Biochemist: What surface does the binder cover on this SRPBCC domain-containing protein from Thalassospira?

Structural biologist: A patch of aromatic side chains beside a glycine-rich helix, bordered by largely acidic loops. The structures and binding outcomes here are all predictions, with no measured affinities behind them.

Biochemist: The target sequence is: MQPQPQPQQPPQKQTFRQDEKPSLTIRRRIAAPPAMVFAAWIDPQKLAQWWGPHECQTLDATIDARVGGTFRIRFKEPGPDGEIHDVSGTYDAVEFDQKLSFSWQWITMPERKSHVTLTLAPDDNGKATILVLHHEQFADEAARDGHNGGWNSALDKLETLFAAAS

And our starting minibinder, the first reference, is: MTVYERIKKELKKATPEQRKRFLRAVKLMLEYGKANPELLELYLRMALSGEPMFFGTSGYEPDPKATEEAKKILKEFE

Predicted complex (target, then binder):
């Protein structure tokens, strides 16, 4: 038996308890060593090449990748009327080339704080990376499902970035 | 009631800002050729709740019926 949240029967159409909040997990194989993949998450100039779903453009990114450090990334949907998104968080784990974990908060909904854990493991004798992204504590299933779409779209770009470089 | 009739009912009750946000998502789905009934319903919920439109279509299979209906929704509400 494991100490797992109890996602059994929510009593009604209520908000989730903390241990029952929705989560997602995405696993990807990236054709690059863990150090290169890790750098793409913490170097603002590299992050700007893949951040956000589809044709989003990073406007600015400030990243202080240390425990207690913060990040803030602003990015814009395509088109003149494209919405500008502003996400920020605080790192609670930074293990170079192996792991990042951080809080996740949109400026427009600051009460909806969630948490991301990213792990990187070497594959193919260190020439590739198994990336696992776990995003948890979503306020509801719509937020989880929307982020699932957004993360998968962004990670498609990350895969392509390194596939083209090889 | 079809999912598309449900969406239109909700859009009639939506604020102009909620409607505009949803229609922008519909245009993107059509541009990427990824309209799908589950995706339409998801982004309606996000537009109504105010969740950021962290828009992504990966993992959804395009649906010709949804594409047709999405175009009708744009014509009716835009």
């Amino acid at each position: 038996m494991q100490p797992q949240p109890q996602p059994q029967q929510p009593p009604q159409k209520q908000t989730f308890r903390q241990d029952e909040k929705p989560s997602l997990t995405i696993r990807r194989r990236i054709a690059a060593p863990p150090a290169m993949v890790f750098a793409a998450w913490i170097d603002p100039q590299k992050l700007a090449q893949w951040w956000g779903p589809h044709e989003c453009q990073t406007l600015d990114a400030t990243i202080d990748a240390r425990v207690g450090g913060t990040f803030r990334i602003r990015f814009k949907e395509p088109g003149p009327d494209g919405e500008i998104h502003d996400v920020s968080g605080t790192y609670d784990a930074v293990e170079f080339d192996q792991k990042l974990s951080f809080s996740w908060q949109w400026i427009t909904m600051p009460e909806r704080k969630s948490h991301v854990t990213l792990t990187l493991a070497p594959d193919d004798n260190g020439k590739a990376t198994i990336l696992v992204l776990h995003h948890e504590q979503f306020a509801d299933e719509a937020a989880r499902d929307g982020h699932n779409g957004g993360w998968n779209s962004a990670l498609d770009k990350l895969e392509t970035l390194f596939a083209a470089a090889s | 009631m079809t999912v598309y009739e449900r969406i239109k009912k909700e859009l009639k009750k939506a604020t102009p800002e909620q409607r505009k946000r949803f229609l922008r998502a519909v245009k993107l789905m059509l541009e990427y050729g990824k309209a799908n009934p589950e995706l339409l319903e998801l982004y309606l919920r996000m537009a109504l709740s105010g969740e950021p439109m962290f828009f992504g279509t990966s993992g959804y299979e395009p649906d010709p019926k949804a594409t047709e209906e999405a175009k009708k929704i744009l014509k009716e509400f835009e």

Is the binder worse with Met46Trp, Phe55Leu and Ser58Arg?

Structural biologist: Yes, it is predicted to bind worse, and it cannot be placed reliably. In the reference, Met46 rests on target Gly146, Phe55 only grazes the surface, and Ser58 hydrogen-bonds to target Asp156. Tryptophan may crowd the helix, but no mutation can be singled out.

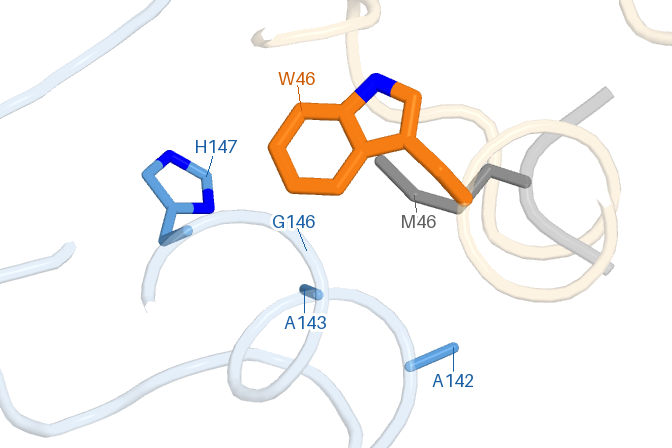
Met46Trp near target Ala142, Ala143, Gly146 and His147, with the old side chain gray, the new one orange and target residues blue. Each close-up shows one of several predicted models, with close polar atoms joined by dashes; the text follows the consensus of the predictions, so the two can differ.

Biochemist: With Tyr43His, would it hold on more firmly?

Structural biologist: No, about as firmly in the prediction, so the reference stays. Tyr43 only brushes target Gly146 and histidine makes no lasting contact, so little seems to be at stake.

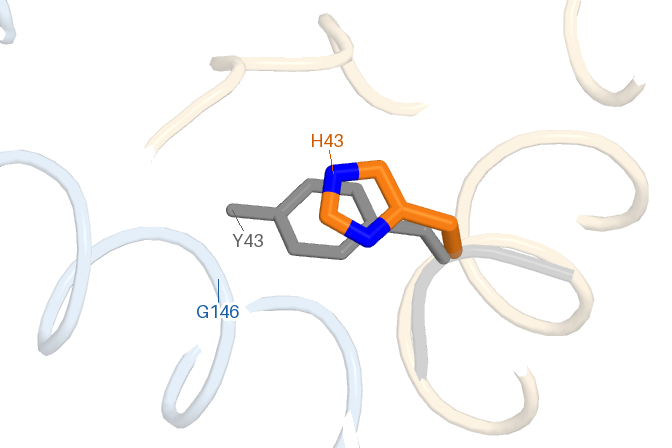
Tyr43His beside target Gly146.

Biochemist: Would a mutant with Arg24Leu, Tyr32Leu and Ser58Glu be preferred?

Structural biologist: No, neither is predicted to bind better, and the reference stands. Leu24 gives up salt bridges to target Glu77 and Glu83, and Leu32 loses contact with target His54 and Glu55. Glu58 puts a like charge beside target Asp156 in place of a hydrogen bond. The contacts don't explain why this costs so little.

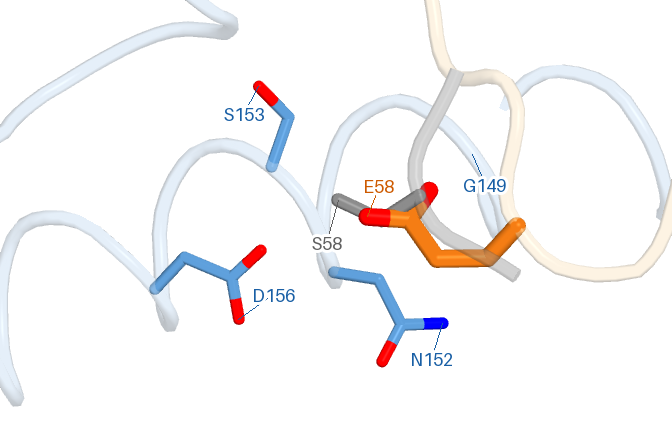
Ser58Glu near target Gly149, Asn152, Ser153 and Asp156.

Biochemist: What are Met53Asn, Phe54Pro and Gly56Phe likely to do to binding?

Structural biologist: Likely enhance it greatly, and this mutant becomes the reference. Pro54 takes over from phenylalanine against the target's Pro53, Phe75 and Trp106, and adds His85. Phe56 covers target Pro53 and Gly149, which the binder's glycine only skimmed. Asn53 swaps a backbone hydrogen bond to target His85 for one to the backbone of Gly146.

The binder's Phe55 and Thr57 also gain hydrogen bonds to target Glu77 and Glu55, respectively, while Ser58 loses its own. Proline may stiffen the loop, and helix glycines leave room for a ring, but the credit belongs to the set.

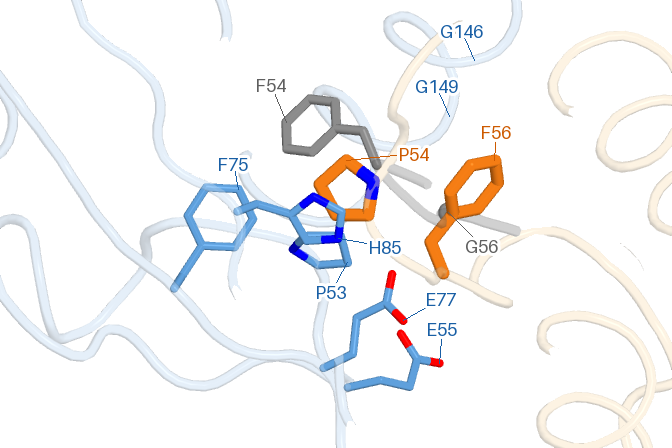
Phe54Pro and Gly56Phe among target Pro53, Glu55, Phe75, Glu77, His85, Gly146 and Gly149.

Biochemist: Does Gly50Asn make it a worse binder?

Structural biologist: No, it is predicted to bind better, and we carry it forward. Both loop residues only graze target Met109. Meanwhile the binder's Glu51 nears target Asp140, and its Pro54 eases off target Pro53. These contacts don't explain the gain.

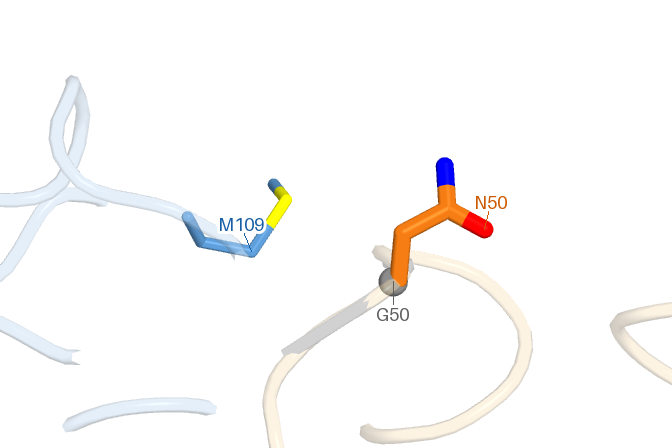
Gly50Asn next to target Met109.

Biochemist: Would Tyr32Met with Thr57Ser give a firmer hold?

Structural biologist: Yes, a firmer one is predicted, making this the reference. Met32, on the second helix, lies against target Glu55 and Pro78 as tyrosine did. Ser57 keeps threonine's hydrogen bonds to target Glu55 with less packing, and Ser58 leaves target Ser153. With no new contacts, the cause is unclear.

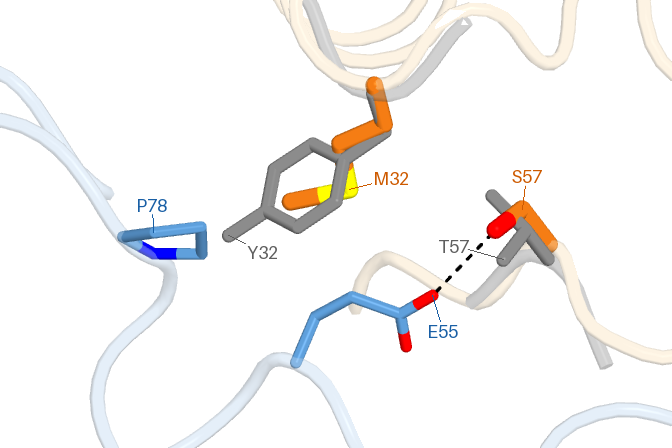
Tyr32Met and Thr57Ser with target Glu55 and Pro78.

Biochemist: Would Glu51Trp, Pro52Asn and Phe56Leu together be preferred?

Structural biologist: No, the reference is predicted to bind far better. Trp51 spreads over target Trp106, Met109 and His147 but forfeits the salt bridge to Arg112. Asn52 hydrogen-bonds to target Thr108 while losing proline's contact with Trp106. Leu56 hardly reaches the target, and the binder's Phe55 leaves target Glu55 and Glu77. The new contacts apparently cannot repay those losses.

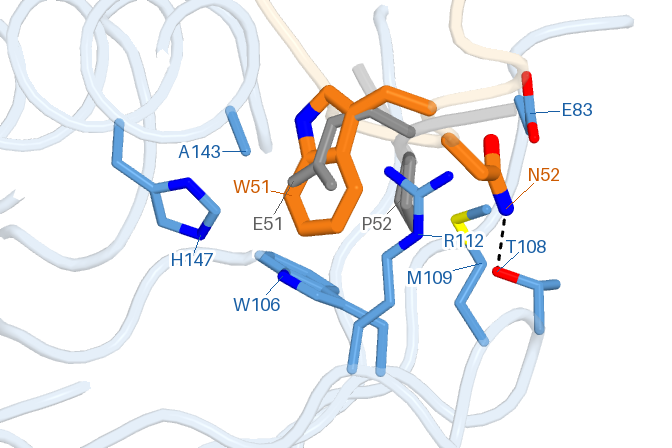
Glu51Trp and Pro52Asn near target Glu83, Trp106, Thr108, Met109, Arg112, Ala143 and His147.

Biochemist: What should we expect from Met46Ile, Pro52Met and Pro54Ser?

Structural biologist: Much weaker predicted binding, with no dependable placement. In the reference, Met46 covers target Ala142 and Gly146, and both prolines meet target Trp106. Replacing them could loosen the loop and strip away nonpolar contact, though I can't divide the blame.

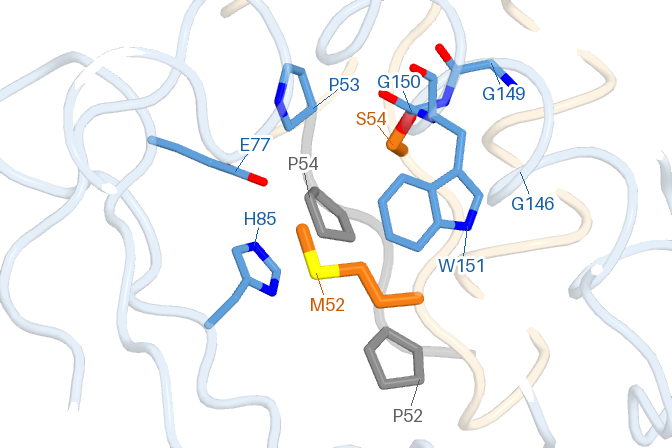
Pro54Ser and Pro52Met, laid onto the earlier design's pose, near target Pro53, Glu77, His85, Gly146, Gly149, Gly150 and Trp151.

Biochemist: Is it worse with Glu51Leu alone?

Structural biologist: Yes, far worse in the prediction. Leucine still touches target Ala143 but loses the packing and salt bridge with Arg112, and the binder's Leu42 slips off target Gly146. Pairing with the arginine seems to outweigh any repulsion from nearby target Asp140.

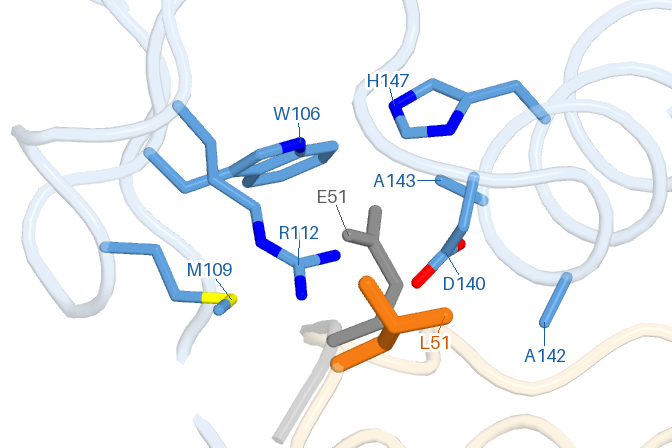
Glu51Leu amid target Trp106, Met109, Arg112, Asp140, Ala142, Ala143 and His147.

Biochemist: Would it grip more firmly with Phe55Met?

Structural biologist: No, the predicted grip is much weaker. The backbone hydrogen bond to target Glu77 survives, but the packing against target Glu55 and Glu77 goes. A flat ring probably covers the nonpolar stems of those glutamates better than a flexible chain does.

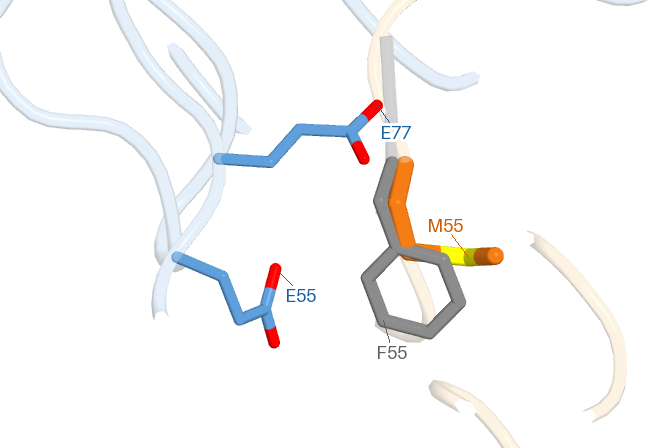
Phe55Met beside target Glu55 and Glu77.

Biochemist: Would Ser49Arg with Phe55Val be favored over the reference?

Structural biologist: No, the reference is predicted to bind far better, and the mutant's position is uncertain. Ser49, ending the third helix, lightly touches target Arg112, Asp140 and Ala142. Arginine might crowd that spot, while valine removes the ring lying on the target's glutamates.

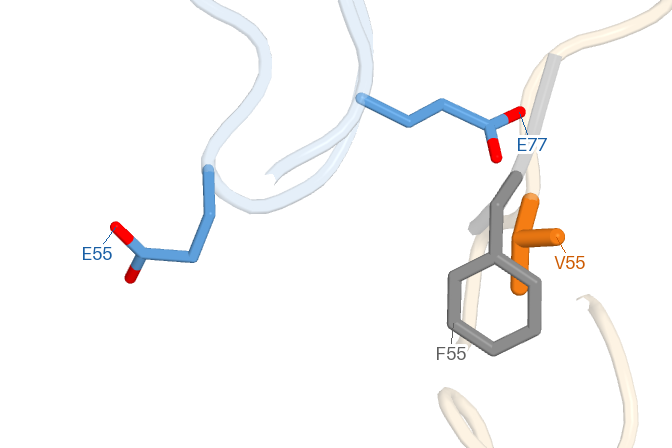
Phe55Val near target Glu55 and Glu77.

Biochemist: What is Ser49Trp likely to do?

Structural biologist: Likely diminish binding sharply. Tryptophan presses against target Asp140, which serine only brushed. A bulky ring may be a poor neighbor for that charged rim, so more contact need not help.

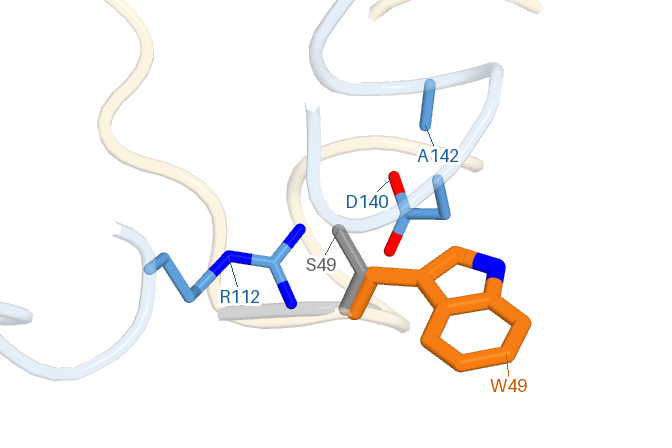
Ser49Trp with target Arg112, Asp140 and Ala142.

Biochemist: Is Phe55Val by itself worse than the reference?

Structural biologist: Yes, it is predicted to bind worse. Like methionine, valine keeps the backbone bond to target Glu77 and loses the packing, though why it suffers less is unclear. The larger drop with Ser49Arg suggests that the arginine adds its own penalty.

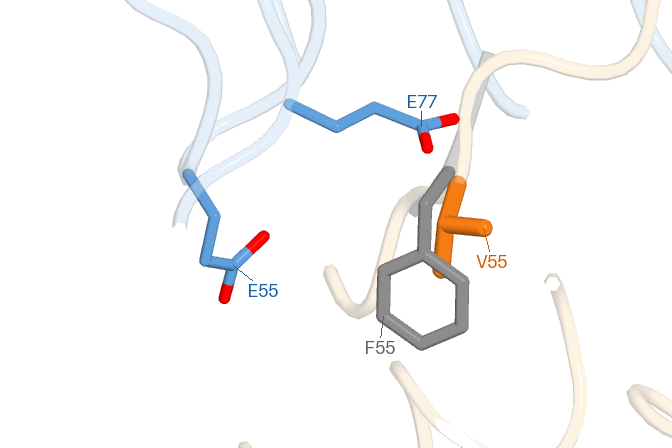
Phe55Val alongside target Glu55 and Glu77.

Biochemist: With Leu28Gln and Glu51Asp, would it hold more tightly?

Structural biologist: No, less tightly in the prediction. Gln28 hydrogen-bonds to target Glu77, which leucine hardly reached, and Ser49 gains hydrogen bonds to target Arg112 and Asp140. But Asp51 loses the salt bridge to target Arg112, presumably being too short. That fits Glu51Leu, although this pair doesn't isolate the cause.

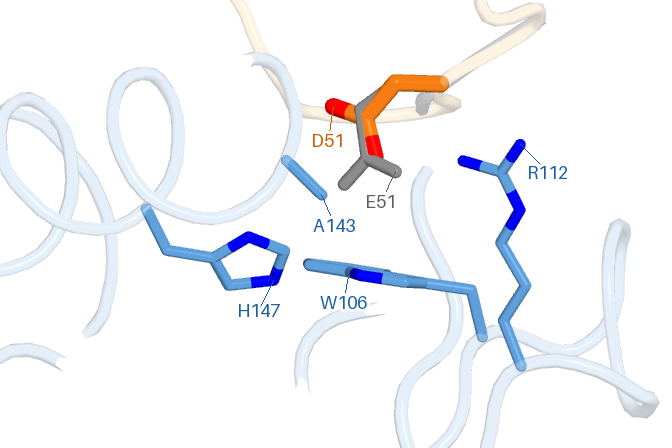
Glu51Asp near target Trp106, Arg112, Ala143 and His147.

Biochemist: Would Ser49Lys with Pro54Tyr be the preferred binder?

Structural biologist: No, the reference is favored by a wide predicted margin. Lys49 leans on target Asp140 and Ala142. Tyr54 hydrogen-bonds to target His147 but abandons Pro53 and Phe75, and the binder's Phe55 comes away from target Glu77. Despite new hydrogen bonds from Asn53 and Ser58, the loop appears to fit less well.

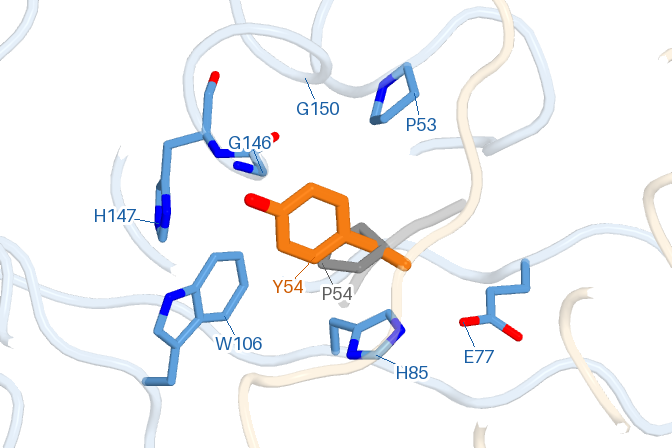
Pro54Tyr among target Pro53, Glu77, His85, Trp106, Gly146, His147 and Gly150.

Biochemist: How are Leu42Tyr, Ser49Phe and Ser58Glu likely to affect binding?

Structural biologist: Likely weaken it greatly, with no trustworthy arrangement emerging. In the reference, Leu42 sits against target Asp145 and Gly146, while both serines touch only lightly. The rings could crowd the interface and Glu58 could repel target Asp156, but their effects can't be separated.

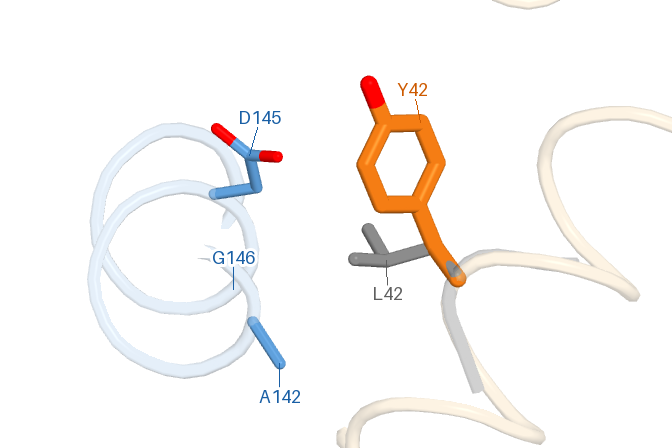
Leu42Tyr, laid onto the earlier design's pose, near target Ala142, Asp145 and Gly146.

Biochemist: Does Asn53Arg leave us with a worse binder?

Structural biologist: Yes, predicted binding is worse. Asn53 by now only skims target Glu77, Glu83 and His85. Arginine lies against target Trp106, Gly146 and His147 without forming a salt bridge, so it may be burying an unpaired charge.

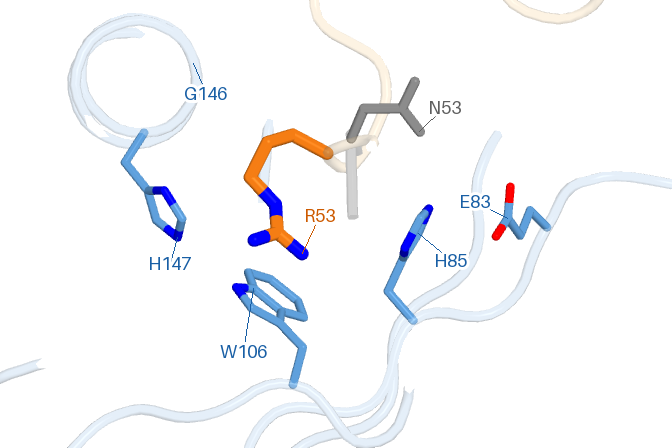
Asn53Arg near target Glu83, His85, Trp106, Gly146 and His147.

Biochemist: Which design is best overall?

Structural biologist: The one carrying Tyr32Met, Gly50Asn, Met53Asn, Phe54Pro, Gly56Phe and Thr57Ser. It is predicted to bind far better than the start, with a confidently modelled interface.

Its sequence is: MTVYERIKKELKKATPEQRKRFLRAVKLMLEMGKANPELLELYLRMALSNEPNPFFSSGYEPDPKATEEAKKILKEFE

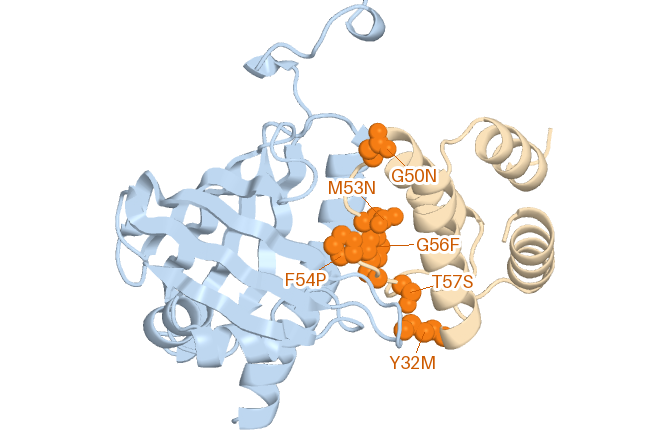
The final complex, with the target pale blue, the binder pale orange and side chains that differ from the start as orange spheres.

Biochemist: So what does this target want from a binder?

Structural biologist: The predictions favor a closely fitted loop. Single mutations support Glu51, reaching target Arg112, and Phe55, lying over target Glu55 and Glu77. They also favor Asn50, for unclear reasons. Combined mutations point to Pro52 and Pro54 against the aromatic patch, Phe56 over the helix glycines, and Ser57 hydrogen-bonding to target Glu55.

Around the loop, the binder's Met32, Leu42 and Met46 supply nonpolar contact, while its Arg21, Arg24 and Arg45 pair with target acids, though none is tested alone. The predictions argue against bulk at binder position 49, arginine at 53, and giving up the salt bridge at 51 or the ring at 55, even in exchange for extra contacts elsewhere.